# Tuning a minibinder against a Peniophora malate dehydrogenase

The surface this binder covered, on malate dehydrogenase from an unclassified Peniophora, was a hydrophobic patch formed by helices, strands and loops, with acidic and basic side chains alongside it.

Target sequence: MFFWSALSLVTALASSSALAAPSSRGPSFKPLTQITGCDIPSSVLQDLLPANQTALVAPSSAPNFLALGVGVQNYTCSSTGTFTHLRHNNIGAVAELFDISCLVGKPDFDSLQTKAFEEWSASPQTAQELIDAIGKRPIILGQHFFIANPAGSGANVPKFDFTSGRLAGDAQAFVVASKVGDILAPTGADDVDWLELNQTSGALASQVFRVATVAGTDGAACTAGETASAKYVAKYFFY

Starting binder, 80 residues: DDDDSDVMVFIKYLLARAPLKKAFKEGGNDVDIDELDEEFDEDSDDDDVEAFIKKYNLSPEQAVILRAHLANLARYQRRQ

At the start, the binder's first helix lay across target F98, L130, I134 and I139, while binder D34 in helix 2 paired with target R137. All structures and binding changes here are computational predictions, not experimental observations. Each trial was built on the current lead, the best design up to that point.

## 1. L14A

L14A appeared to leave predicted affinity higher, and the variant became the current lead. In helix 1, leucine had touched target F98, I134 and R137, whereas alanine reached only I134. The binder shifted, bringing its S5, D6 and F10 against target L103, I35 and F98 respectively, while its D4 lost a salt bridge to target K115. A smaller side chain may have let the helix settle more comfortably.

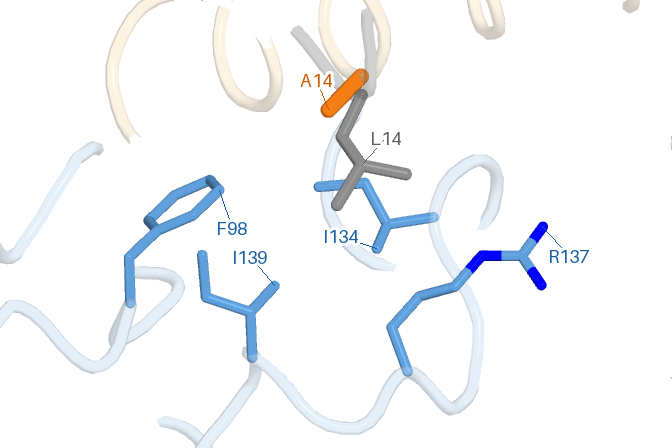
L14A, with the old side chain gray, the new one orange, and target F98, I134, R137 and I139 blue. Throughout, dashed lines are the polar contacts of just the one model drawn; only those that persist from model to model count as bonds in the text.

## 2. A74I

A74I: essentially no change in predicted binding, so it was not kept. The binder moved, but neither side chain at this helix 4 position made lasting contact with the target.

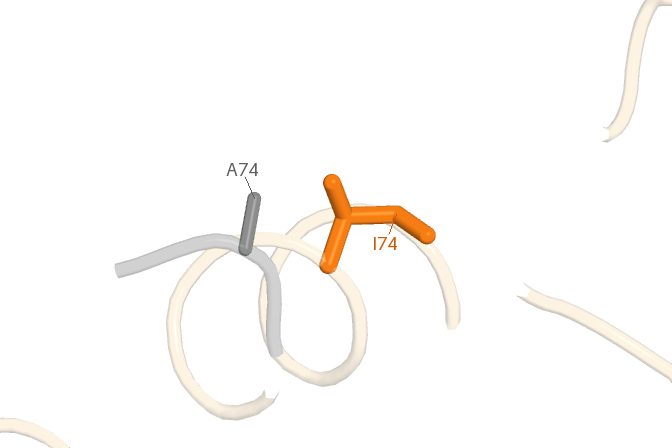
A74I, with no target residue near enough to be drawn.

## 3. A14Y

Once A14Y was introduced, the design became a weaker predicted binder, and alanine stayed. Tyrosine reached target F98 and I139 as well as I134, but the binder shifted and its S5, D6 and F10 each lost a contact. The ring probably gained local packing at the expense of the overall fit.

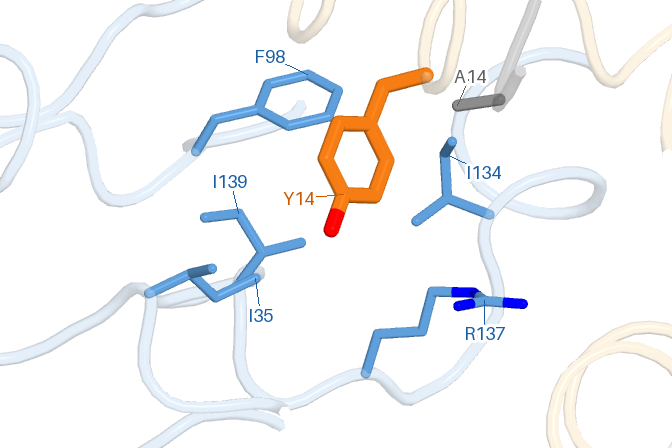
A14Y among target I35, F98, I134, R137 and I139.

## 4. R79E

With R79E on the binder, computed affinity fell below that of the current lead. Neither residue engaged the target steadily from helix 4, so contacts did not explain the cost of reversing this charge.

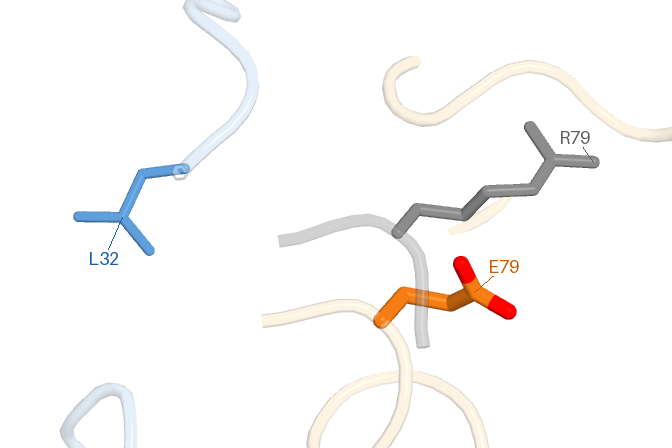
R79E near target L32.

## 5. Q80F

Assessed for binding, the Q80F variant was predicted to hold about as strongly as the current lead, and was set aside. The terminal glutamine had grazed target L32, while phenylalanine rested on I35. Binder K21 and K22 also gained polar contacts, without evident benefit.

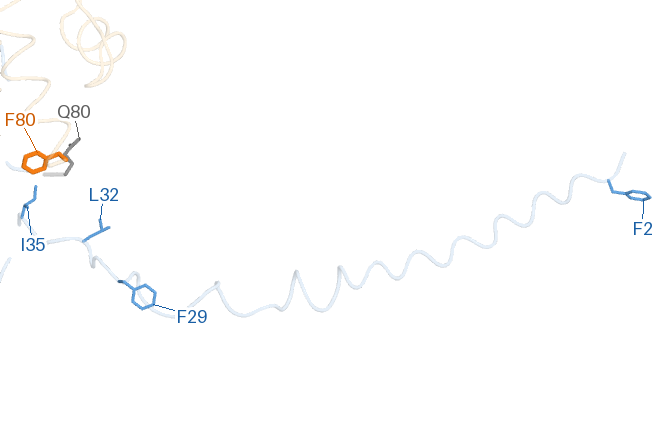
Q80F with target F2, F29, L32 and I35.

## 6. L15I

L15I seemed to leave modelled affinity lower. Both isomers sat against target E119, W120 and L130, but the binder shifted and its S5 left target L103. Isoleucine branches closer to the backbone and favors helices less, either of which could have disturbed the seating of helix 1.

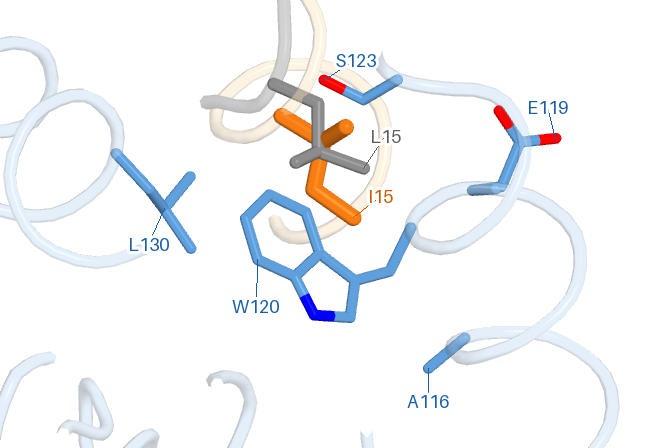
L15I beside target E119, W120 and L130.

## 7. D34G

D34G: a worse binder in the prediction. Aspartate had formed a salt bridge with target R137, and glycine offered nothing in its place. The cost could have come from the missing charge, from glycine loosening helix 2, or both.

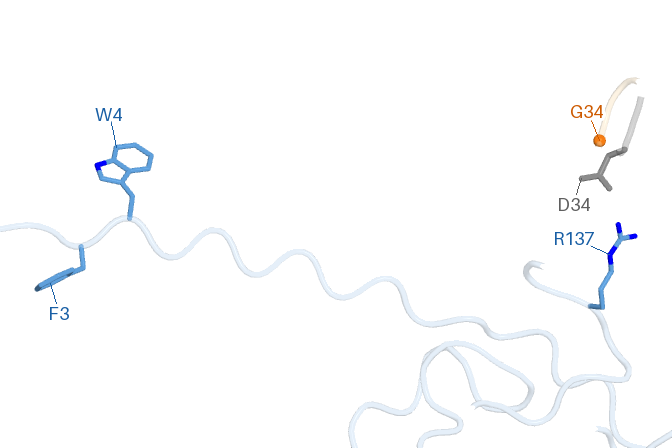
D34G with target F3, W4 and R137.

## 8. F10Q

With F10Q in place, the binder was predicted to be neither much tighter nor much weaker, and phenylalanine stayed. The ring in helix 1 had covered target F98, R137 and I139, while glutamine kept only I139. New interactions may have compensated: binder K21 hydrogen-bonded to the backbone of target D132, and binder K22 paired with target E129.

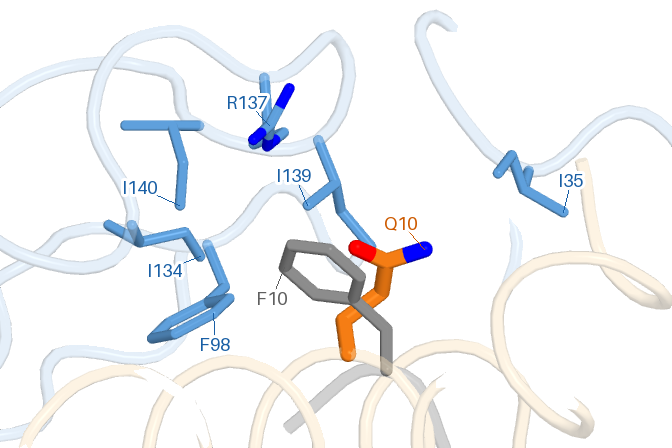
F10Q among target F98, I134, R137 and I139.

## 9. E38A

For variant E38A, computed affinity roughly matched the current lead, which was retained. The binder repositioned, but neither residue at this helix 2 site held on to the target, so there was presumably little to lose.

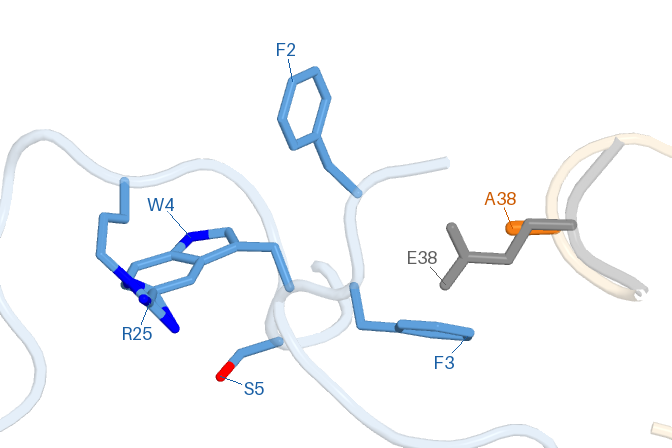
E38A with target F2, F3, W4, S5 and R25.

## 10. K22I and E35F

When binding was assessed for K22I with E35F, the variant was predicted to bind far less strongly than the current lead. Binder K22 in helix 1 had only brushed target Q125 and E129, and E35 in helix 2 had no regular target partner. The variant could not be placed reliably on the target. Replacing two charges with hydrophobic groups may have disrupted the binder, but neither substitution could be blamed individually.

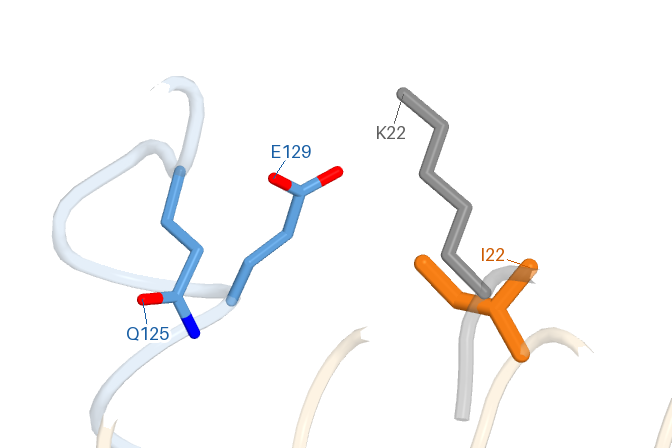
K22I near target Q125 and E129.

## 11. R78Y

R78Y appeared to leave predicted affinity about where it was, and was not carried forward. Unlike arginine, tyrosine reached from helix 4 to target F29. The binder shifted, and its V7 and F10 picked up target L112 and I140 respectively, yet the extra packing brought no clear gain.

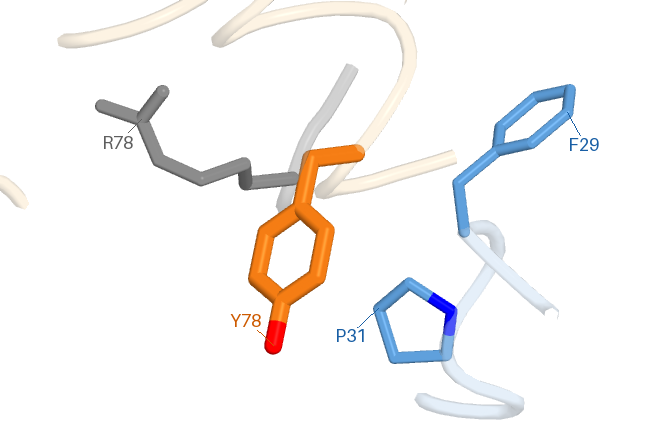
R78Y beside target F29 and P31.

## 12. Y13S

Y13S: a far worse predicted binder. Tyrosine in helix 1 had made only glancing contact with target R137, yet the serine variant had no dependable binding arrangement. So light a contact hardly explained the loss, and the ring may instead have supported the binder's own fold.

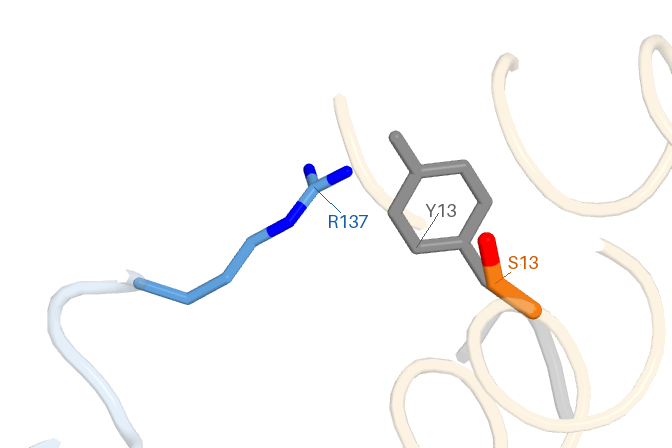
Y13S next to target R137.

## 13. D4N

Once D4N was introduced, modelled binding became weaker. Both residues, in the binder's opening loop, just skimmed target D108, and binder K21 gained a hydrogen bond to the backbone of target D132. Removing an acid near another acid might have been expected to help, so the contacts left this result unexplained.

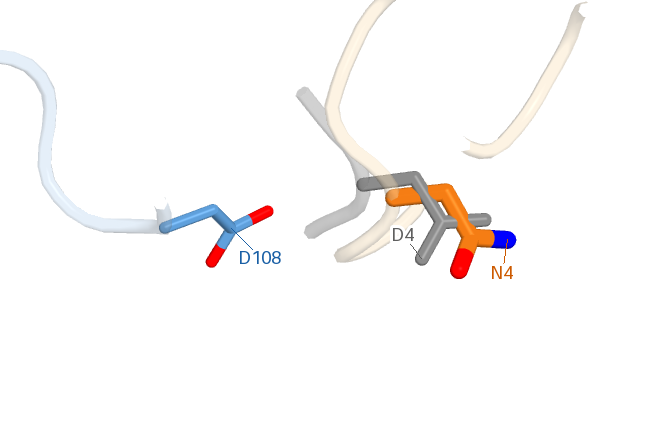
D4N near target D108.

## 14. A18L and E38I

With A18L and E38I on the binder, predicted affinity decreased relative to the current lead. Leucine in helix 1 kept alanine's contact with target Q125 and added E129, but binder P19 came away from Q125. Position 38 still had no steady target partner. Crowding at position 18 was plausible, although neither substitution was tested alone.

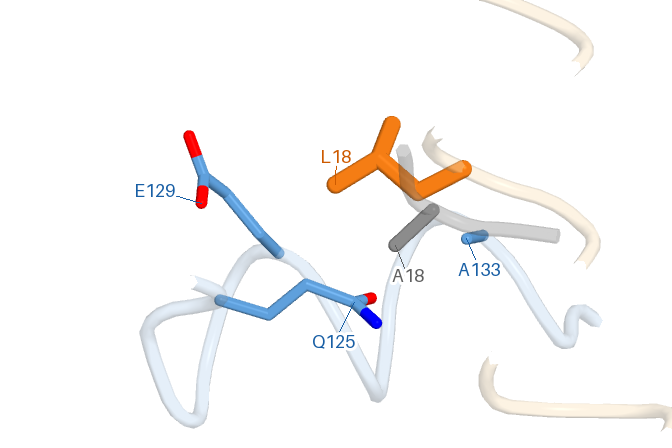
A18L with target Q125, E129 and A133.

## 15. D4E and K21M

Evaluated against the target, the variant carrying D4E and K21M was predicted to bind more strongly than the current lead, and replaced it. Lysine in helix 1 had only grazed target D132, whereas methionine lay against A133. Binder F10 gained target I134, and binder K22 formed a salt bridge with target E129. Binder E4 made no persistent contact. Methionine's flexible, nonpolar chain may have suited the small hydrophobic A133, but the gain belonged to the pair.

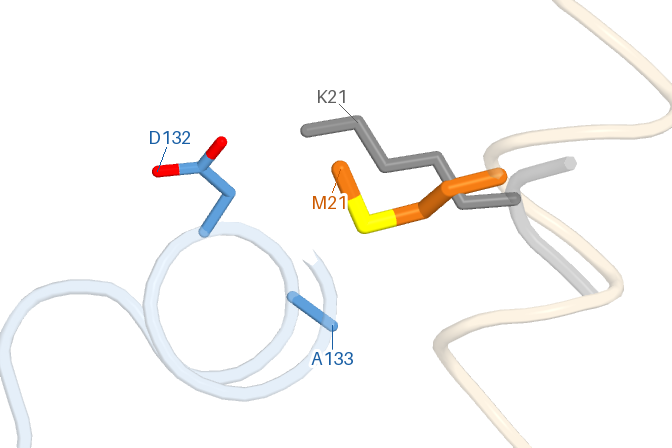
K21M beside target D132 and A133.

## 16. A14W and A18H

A14W with A18H seemed to leave computed affinity lower, and both alanines stayed. Tryptophan spread beyond target I134 to A133 and R137, while histidine touched target P124 instead of Q125. Binder K12 lost its salt bridge to target E119, and binder R17 lost its packing and hydrogen bond with target A133. Together, the larger side chains probably hindered their neighbors on helix 1.

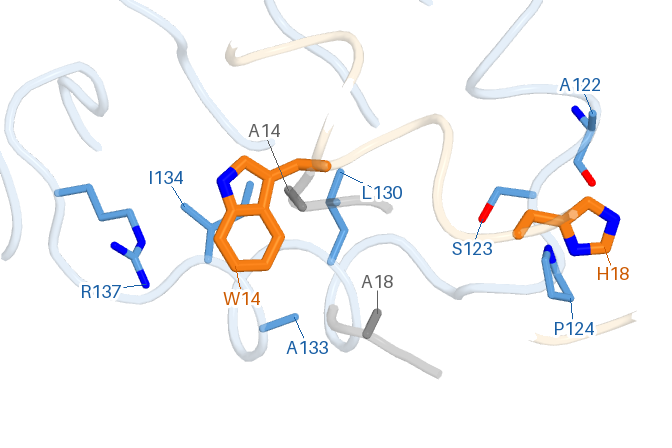
A14W and A18H with target P124, A133, I134 and R137.

## 17. P19A

P19A: a far better predicted binder, and the new current lead. Alanine touched target Q125 more lightly than proline had, and binder L15 gained target S123. Binder D34 lost its salt bridge to target R137, so that pairing was apparently dispensable here. Proline cannot donate a backbone hydrogen bond, and removing it may have made helix 1 more regular, which would explain more than the modest contact changes did.

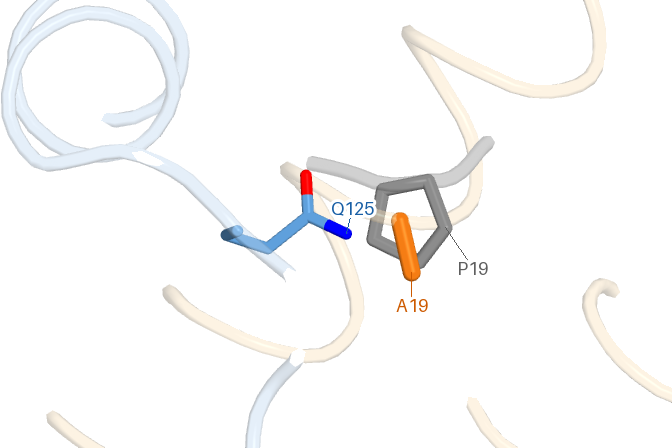
P19A next to target Q125.

## What this target wants from a binder

The best design carried D4E, L14A, P19A and K21M, and was predicted to bind far better than the start.

Final sequence: DDDESDVMVFIKYALARAALMKAFKEGGNDVDIDELDEEFDEDSDDDDVEAFIKKYNLSPEQAVILRAHLANLARYQRRQ

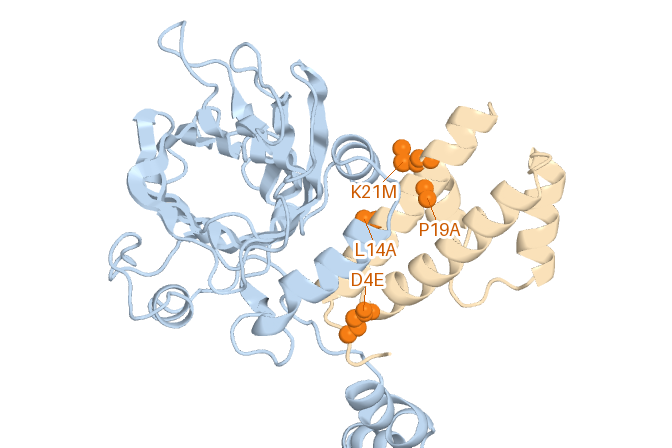
The final complex, with the target pale blue, the binder pale orange and the substituted side chains as orange spheres.

The predictions favored an interface carried by helix 1. Its hydrophobic V7, M8, F10, I11 and L15 covered the target patch around F98, L103, L112, W120, L130 and I139. Leucine was preferred to isoleucine at position 15, while position 10 tolerated glutamine. Around this core, binder K12 and K22 paired with target E119 and E129, and binder R17 and M21 met target A133.

Small residues mattered too. Alanine was favored at binder position 14 over leucine and tyrosine, and at 19 over proline. Larger residues at 18 appeared only in pairs of substitutions with weaker predicted binding.

The predictions argued against removing binder Y13, D34 or R79, neutralizing position 4, or making positions 22 and 35 hydrophobic together, even though these residues had few target contacts. Adding hydrophobic or aromatic groups near the binder's C-terminus brought no clear predicted benefit.